Side-chain swaps in a nanobody against a Trm112 family protein

The starting design is a nanobody, or single antibody domain, that meets a Trm112 family protein with its three CDR loops and part of its framework. All structures and outcomes here come from a prediction model, and none has been confirmed by experiment.

Target: MNSELLEIICCPETKQELLLAERDVVRKINRSIRDGAIKNRGGETVKERIDGGLIRKDGTVLYPIRKDIPILLIDESIKL

Starting nanobody: EVQLVESGGGLVQAGGSLRLSCVASGITLSPYQVAWYRQPPGNERDWVATIYRTTTYYADSVKGRFTVSRDNAKNTLYLQMNSLEPEDTATYYCWDVANLIWGQGTLVTVSS

Predicted structure:
Amino acid sequence: MNSELLEIICCPETKQELLLAERDVVRKINRSIRDGAIKNRGGETVKERIDGGLIRKDGTVLYPIRKDIPILLIDESIKL
Amino acid sequence: EVQLVESGGGLVQAGGSLRLSCVASGITLSPYQVAWYRQPPGNERDWVATIYRTTTYYADSVKGRFTVSRDNAKNTLYLQMNSLEPEDTATYYCWDVANLIWGQGTLVTVSS
Repeated sequence: MNSELLEIICCPETKQELLLAERDVVRKINRSIRDGAIKNRGGETVKERIDGGLIRKDGTVLYPIRKDIPILLIDESIKL
Repeated sequence: EVQLVESGGGLVQAGGSLRLSCVASGITLSPYQVAWYRQPPGNERDWVATIYRTTTYYADSVKGRFTVSRDNAKNTLYLQMNSLEPEDTATYYCWDVANLIWGQGTLVTVSS
């Protein structure tokens, strides 16, 4: 993930700053995805693993990163 | 057992100060994202402050009055609250984002 991009992107819902998720969060999310135990905020079961995540500064919503691309869509985001 | 325990709450006069502590046990407090929330009586939990690595973020309502910090050697997150107002009355919780756990809460009451 390009650090310069992180300086200019924000949450599409609240405009809050987004913070790079640490490795342990990504692993926990991916474990839940493997088990079919996680739904995004659009109500769909998340089937594809994530390569990283962007968490808004309030710590409650994660936007997936896949193949170095942040998925900045409210319906694709994951509530923590 | 893994837990976060807040302390330092109490009754204080408006204009006063308190320092809250959140001690992690059974885990290492995340060196990345940890936050303070508060729940005023009869209301939802509101975000108060976040520390991410060395950068701090604050809700507009507490900016300039509250300071979040952590002491890695003590496995503890702090919230220094100055110039307290009655509207700051709430149960205060810590939130460890990486470990996905909440503390039990500590009550702060600010009297006019």

Residues are numbered sequentially along each chain, without an antibody numbering scheme.

Much of the nanobody gathers around the target's Arg56 to Gly59, where a strand runs into a loop. The binder's Gln33, Tyr37, Thr50 and Trp95 hydrogen-bond to this stretch of backbone, with Trp47 and Val97 resting alongside. In CDR2, Tyr52 and Tyr57 cover the target's Leu19. The binder's Ser30, Tyr32 and Ala98 meet the target's Glu22, and its Leu100 touches the target's last residue, Leu80. Each candidate below is made from the parent, meaning the best design so far, and compared with it.

1. Q: What does V97T, in CDR3, do to the starting design?

A: It brings a large predicted loss, so the parent stays. The binder's Val97 lies against the target's Ile55 and Gly59, and with threonine the model finds no reliable placement for the nanobody. The two side chains have nearly the same shape, but threonine has a hydroxyl in place of a methyl. That suggests a nonpolar spot, where a hydroxyl would give up water without finding a new partner.

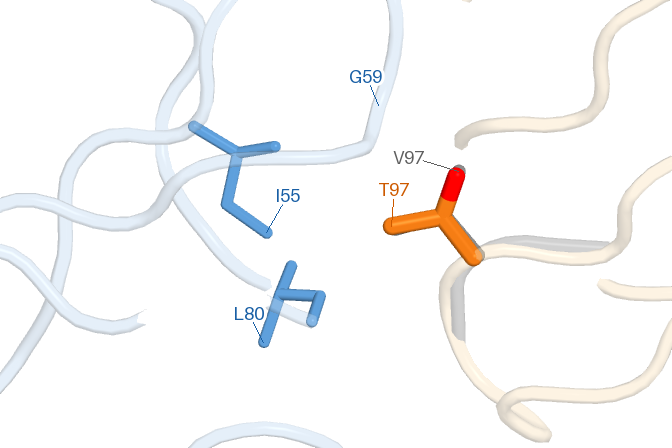
V97T beside the target's Ile55, Gly59 and Leu80, with the old side chain gray, the new one orange and target residues blue. Each close-up shows one of several predicted models, with close polar atoms joined by dashes; the description keeps to bonds found in a majority of the models.

2. Q: How does Y32F+Y57T, with a swap each in CDR1 and CDR2, compare?

A: This candidate scores far below the parent and is dropped. The binder's Tyr32 rests on the target's Glu22, while Tyr57 spreads across the target's Glu17, Leu19 and Lys57. The candidate's binding mode is uncertain. Phenylalanine keeps the ring at 32, whereas threonine is much too short to cover the same surface at 57. That makes Y57T the likelier cause, though the pair cannot be separated.

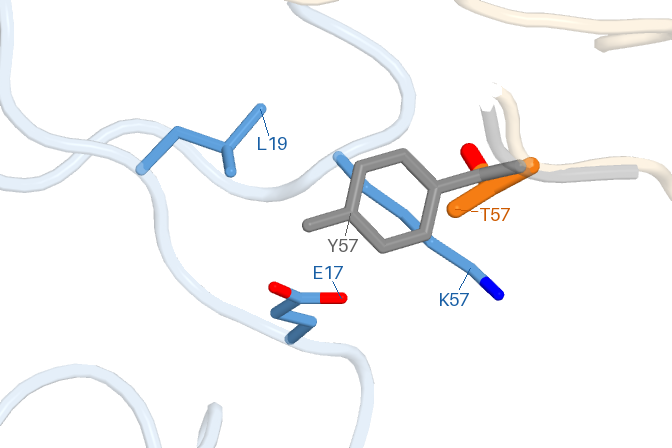
Y57T with the target's Glu17, Leu19 and Lys57.

3. Q: What follows from T50D, in CDR2?

A: The calculation strongly disfavors it, and Thr50 is kept. This binder residue hydrogen-bonds to the backbone of the target's Lys57, and the aspartate version has no dependable docked position. An acid near a lysine may look attractive, but the partner here is the main chain. Aspartate normally cannot donate a hydrogen bond as a hydroxyl can, and its charge may also be repelled by the target's nearby Asp58.

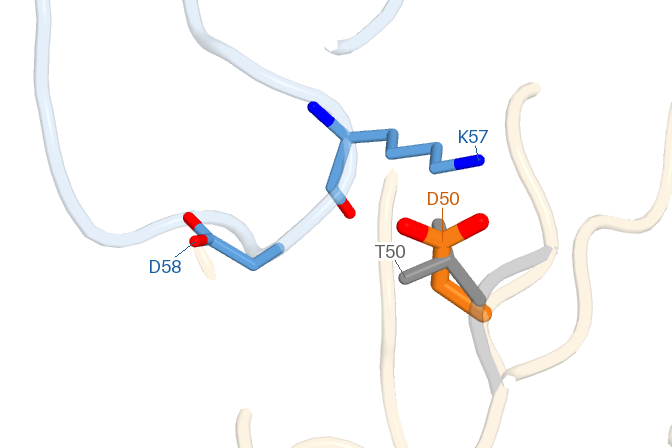
T50D, overlaid on the parent's pose, near the target's Lys57 and Asp58.

4. Q: How does W95Q, at the base of CDR3, fare?

A: It is expected to be a much weaker binder, and the parent stands. The binder's Trp95 both lies against the target's Gly59 and hydrogen-bonds to its backbone. With glutamine, the model cannot settle on a complex. Glycine leaves the main chain exposed, so a flat ring can approach closely. Glutamine can still donate a hydrogen bond, but probably lacks the breadth and rigidity to replace the indole.

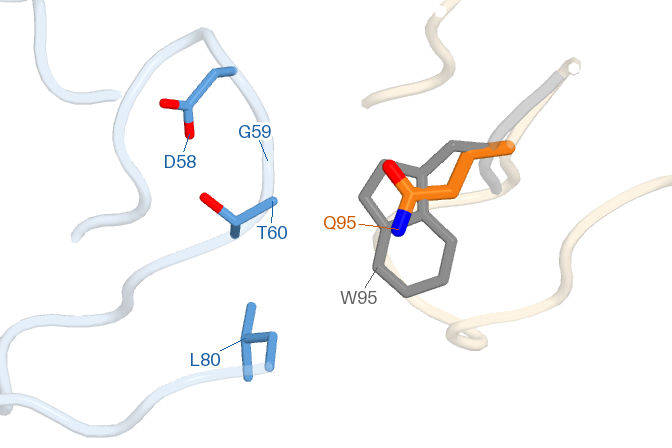
W95Q, placed on the parent's pose, with the target's Asp58, Gly59, Thr60 and Leu80.

5. Q: What comes of Y57L+L100I, in CDR2 and CDR3?

A: The result is a large predicted loss, and neither swap is kept. The binder's Tyr57 covers the target's Glu17, Leu19 and Lys57, and its Leu100 touches the target's Leu80. No trustworthy arrangement emerges for the candidate. Both new residues are hydrophobic, so shape may be the issue: leucine has no flat face, and isoleucine branches closer to the backbone. Either swap could be responsible.

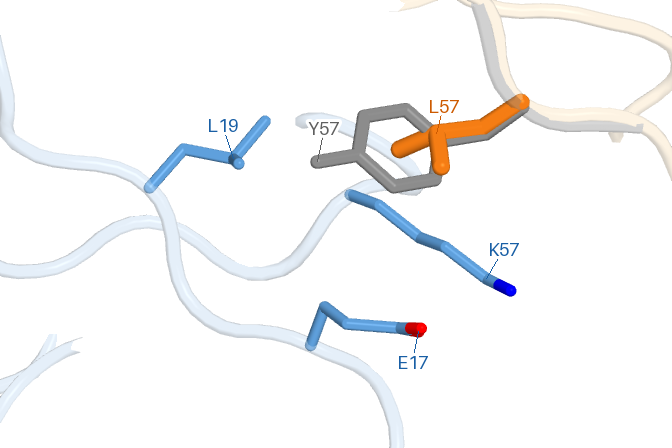
Y57L, overlaid on the parent's pose, against the target's Glu17, Leu19 and Lys57.

6. Q: What is the effect of S30G, in CDR1?

A: It is favored by the calculation and becomes the new parent. The binder's Ser30 hydrogen-bonds to the target's Glu22, whereas Gly30 only grazes that residue. The contacts therefore do not explain the gain. Glycine might let the loop settle more comfortably, and a hydrogen bond at the rim of an interface is often worth little because water can supply the same thing.

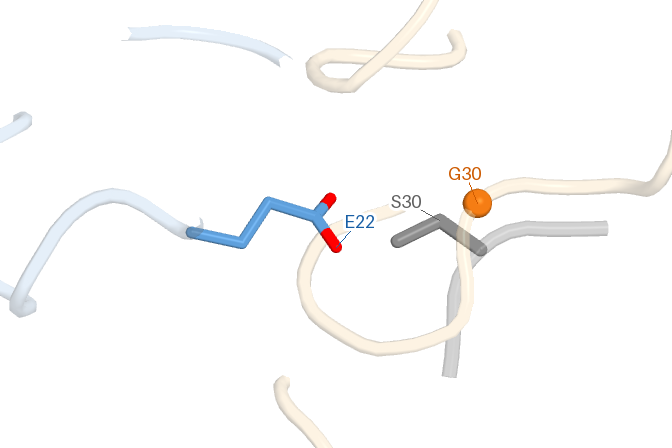
S30G next to the target's Glu22.

7. Q: Where does W95F leave the design?

A: It scores far below the parent, which keeps its tryptophan. In this parent, Trp95 touches the target's Leu80 as well as Gly59, and still bonds to the Gly59 backbone. The phenylalanine version cannot be placed with confidence. Its ring is smaller and has no NH to donate. Taken with W95Q, this suggests that the site needs a broad surface and a hydrogen-bond donor in the same side chain.

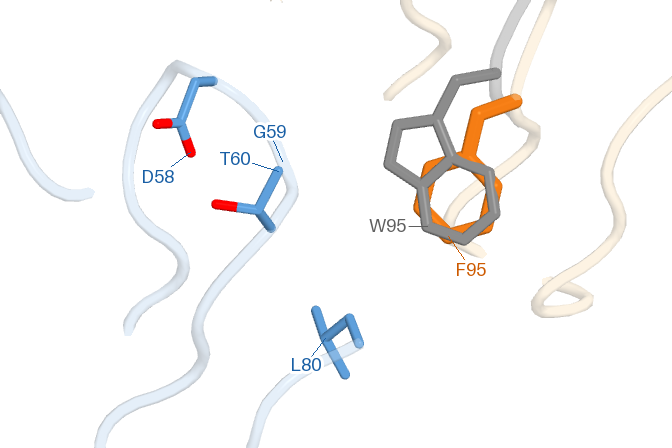
W95F among the target's Asp58, Gly59, Thr60 and Leu80.

8. Q: What happens with G30K+T50Q, in CDR1 and CDR2?

A: The pair is heavily disfavored by the calculation and is set aside. The binder's Gly30 has only a glancing contact with the target's Glu22, while Thr50 bonds to the backbone of the target's Lys57. The candidate yields no reliable complex. Glutamine is neutral and can donate, but may be too long for a bond made at threonine's reach. This would agree with T50D, although the lysine's share is unknown.

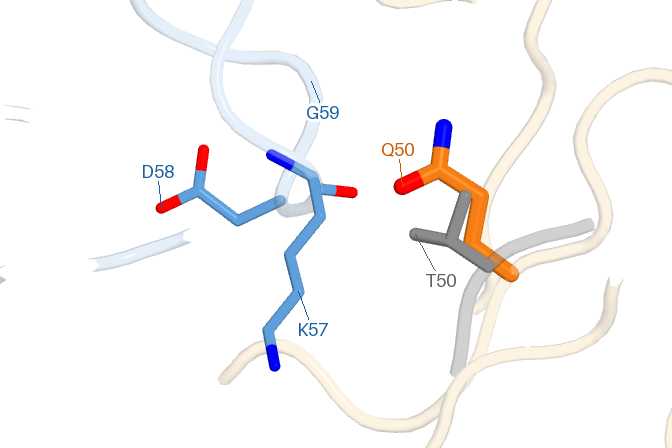
T50Q, set on the parent's pose, with the target's Lys57, Asp58 and Gly59.

9. Q: How does the calculation treat P31Y+W95L, in CDR1 and CDR3?

A: It predicts much weaker binding, so the parent is unchanged. The binder's Pro31 just brushes the target's Glu22, and Trp95 holds the target's Gly59 and Leu80. How the candidate would dock is unclear. Leucine offers neither the indole's flat face nor its NH, and the earlier single swaps at 95 suggest that this could be enough. Little can be concluded about tyrosine at 31.

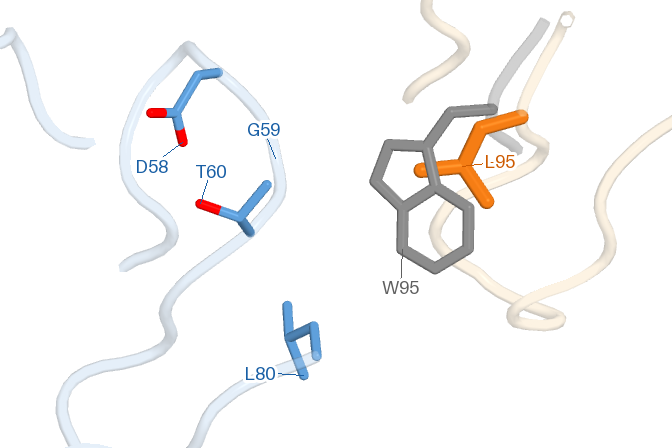
W95L with the target's Asp58, Gly59, Thr60 and Leu80.

10. Q: What does Y32L do in CDR1?

A: It scores about level with the parent, and Tyr32 stays. Like the tyrosine, the binder's Leu32 leans on the target's Glu22, and it adds a hydrogen bond to that residue through its own backbone. Position 32 apparently needs neither a ring nor a hydroxyl to hold its place. A main-chain bond also asks for no particular side-chain chemistry, which may help explain the tolerance.

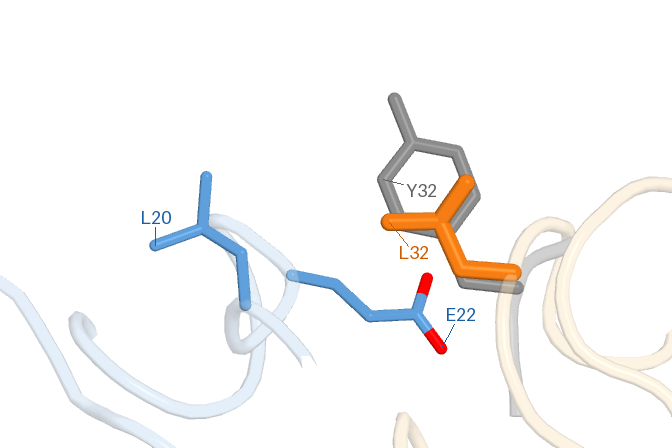
Y32L beside the target's Leu20 and Glu22.

11. Q: How does P31S+Y57F, in CDR1 and CDR2, measure up?

A: It gives a predicted gain, and both swaps pass into the new parent. The binder's Ser31 hydrogen-bonds to the target's Glu22, which proline hardly reached. Phe57 covers the target's Glu17, Leu19 and Lys57 just as tyrosine did, so the hydroxyl seems dispensable. Elsewhere, the binder's Tyr32 gains contact with the target's Ala21 and a backbone bond to Glu22. The binder's Leu100 reaches the target's Val25, while Ala98 loses its backbone bond to the target's Lys28. Removing proline may let CDR1 fit more closely, but the credit belongs to the pair.

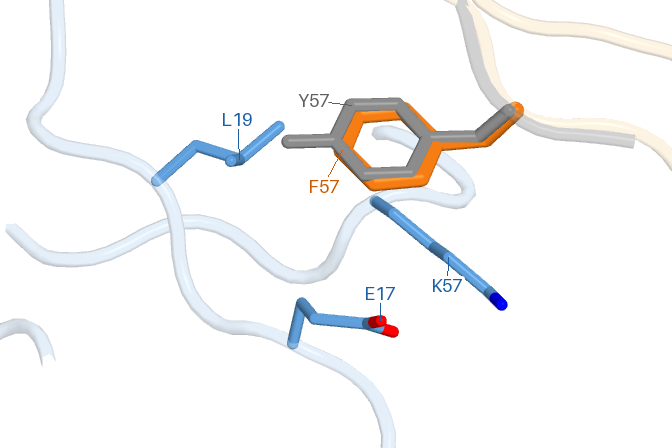
Y57F against the target's Glu17, Leu19 and Lys57.

12. Q: What results from S31N+Y52F, in CDR1 and CDR2?

A: This candidate is expected to be a weaker binder and is not kept. The binder's Asn31 has no lasting target contact, so serine's bond to Glu22 is gone. Phe52 stays on the target's Leu19 and touches Glu22, but without a hydroxyl it loses the bond to the target's Leu20 backbone. The binder's Tyr32 trades its Ala21 contact and backbone bond to Glu22 for a bond to the target's Asp24, and Ala98 leaves Glu22. A salt bridge also appears between the binder's Arg53 and Glu22. The new polar contacts apparently do not repay the losses, and neither swap can be singled out.

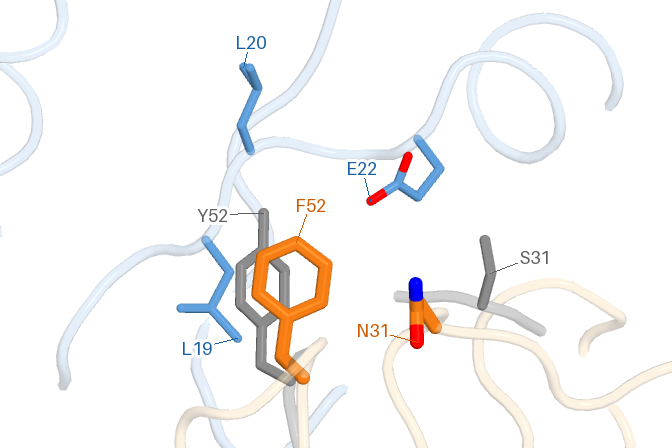
Y52F and S31N near the target's Leu19, Leu20 and Glu22.

13. Q: What is the outcome of F57L+N99V, in CDR2 and CDR3?

A: The calculation puts it far below the parent, which carries on. The binder's Phe57 spans the target's Glu17, Leu19 and Lys57, whereas Asn99 only skims the target's Lys28. The model gives no firm placement for the candidate. Leucine at 57 has now accompanied a large predicted loss with two different partner swaps. That points toward the missing ring, without clearing N99V.

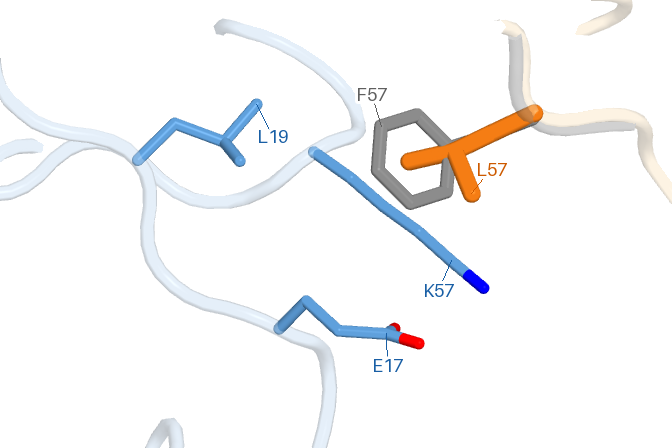
F57L, overlaid on the parent's pose, with the target's Glu17, Leu19 and Lys57.

14. Q: How does G30R+Y32W, both in CDR1, turn out?

A: It scores above the parent and takes its place. The binder's Trp32 keeps tyrosine's contacts with the target's Ala21 and Glu22, including the backbone bond. Arg30 makes no steady contact with the target, and Ser31 loses its bond to Glu22. These changes give no clear reason for the gain. The larger ring may cover the same residues more fully, or arginine may be loosely drawn to the acidic Glu22 and Asp24, but neither swap is tested alone.

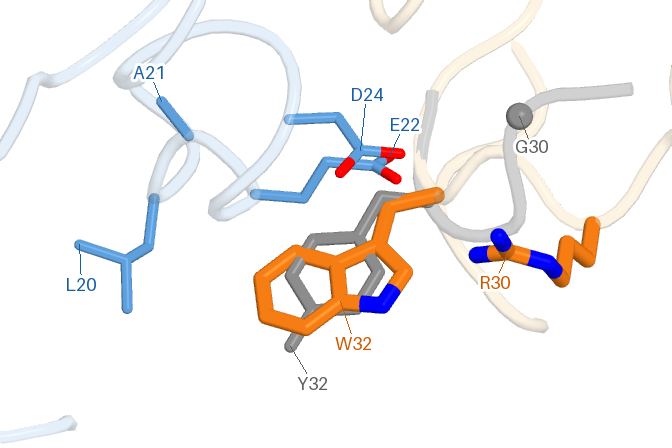
Y32W and G30R with the target's Leu20, Ala21, Glu22 and Asp24.

15. Q: What does Q33A+Y52H, in CDR1 and CDR2, bring?

A: A large predicted loss follows, and the parent is retained. The binder's Gln33 hydrogen-bonds to the backbone of the target's Arg56 and Lys57. Tyr52 rests on the target's Leu19 and bonds to the backbone of Leu20. The candidate has no convincing docked form. Alanine cannot make glutamine's side-chain bonds, and histidine is shorter than tyrosine and a more polar cover for a leucine. Either loss, or both, could account for the result.

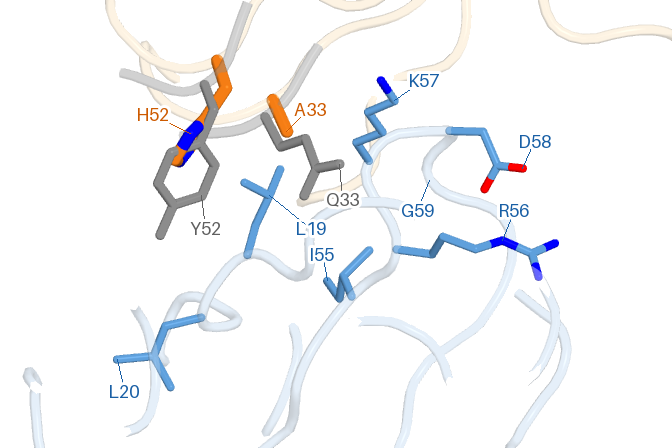
Q33A and Y52H with the target's Leu19, Leu20 and Ile55 through Gly59.

16. Q: What about W32Y+F57Y, which returns both positions to tyrosine?

A: It is disfavored by the calculation, so Trp32 and Phe57 stay. The binder's Tyr32 keeps its contact and backbone bond with the target's Glu22 but no longer touches Ala21. Tyr57 meets the same target residues as phenylalanine: Glu17, Leu19 and Lys57. Since Arg30 and Ser31 are unchanged, at least one of the two aromatic choices appears to matter. The lost Ala21 contact hints at position 32, without settling it.

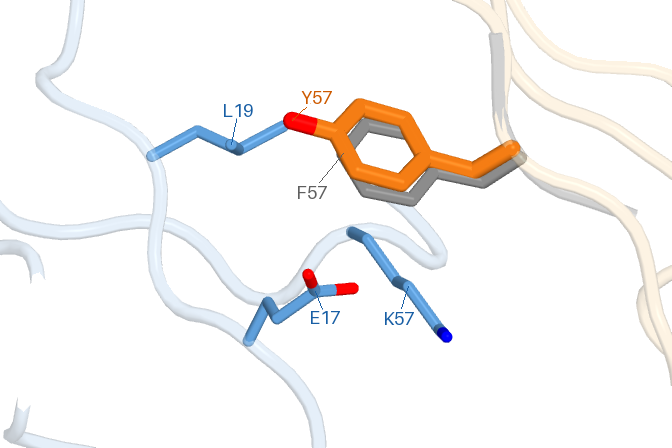
F57Y beside the target's Glu17, Leu19 and Lys57.

17. Q: How does F57K, in CDR2, compare?

A: It is expected to bind far more weakly, and the parent holds. The binder's Phe57 lies across the target's Glu17, Leu19 and Lys57, and with lysine the model loses any dependable docking. A lysine could in principle pair with Glu17, but it would also bring charge next to Leu19 and the target's own Lys57. Together with the threonine and leucine candidates, this single swap suggests that the patch needs a flat aromatic face.

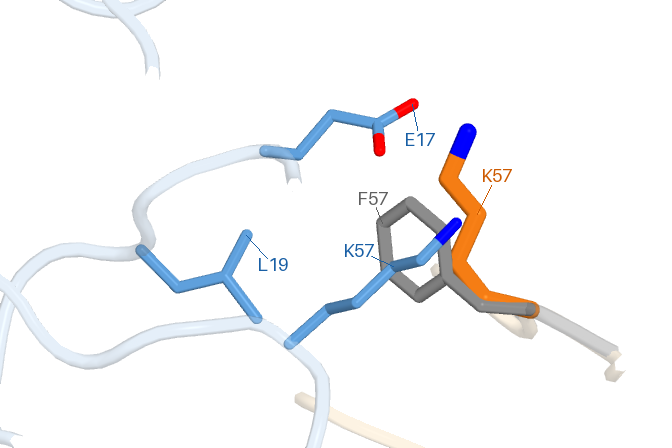
F57K, placed on the parent's pose, with the target's Glu17, Leu19 and Lys57.

The best design overall is candidate 14, which differs from the start by S30R+P31S+Y32W+Y57F. It scores far above the starting design, and its interface is predicted with confidence.

Final nanobody: EVQLVESGGGLVQAGGSLRLSCVASGITLRSWQVAWYRQPPGNERDWVATIYRTTTFYADSVKGRFTVSRDNAKNTLYLQMNSLEPEDTATYYCWDVANLIWGQGTLVTVSS

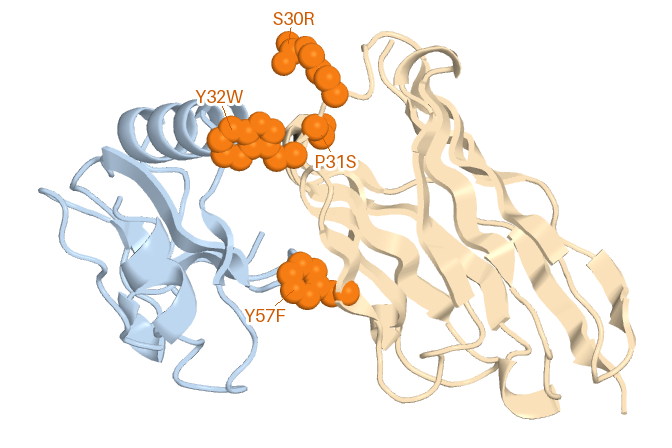
The whole final complex, with the target pale blue, the binder pale orange and the side chains that differ from the start as orange spheres.

Against this target, the predictions favor a binder that grips the backbone from Arg56 to Gly59 and covers the nonpolar surface beside it. The best-supported binder choices are tryptophan at 95, for its broad ring and donor, a short neutral hydroxyl at 50 and nonpolar valine at 97. Gln33, Tyr37 and Trp47 complete that grip, though none was varied alone. Over the target's Leu19, the predictions favor an aromatic ring at 57, phenylalanine in the best design, and tyrosine at 52, whose hydroxyl can reach the Leu20 backbone. Leu100 adds contact with the target's Val25, Lys28 and Leu80.

The part of CDR1 facing the target's Ala21 and Glu22 is more tolerant. The predictions favor Arg30, Ser31 and Trp32 there as a set, and side-chain hydrogen bonds to Glu22 appear optional. They argue against shrinking Trp95, making position 97 polar, giving up the ring at 57, or placing a charge at 50 or 57 merely because an opposite charge lies nearby.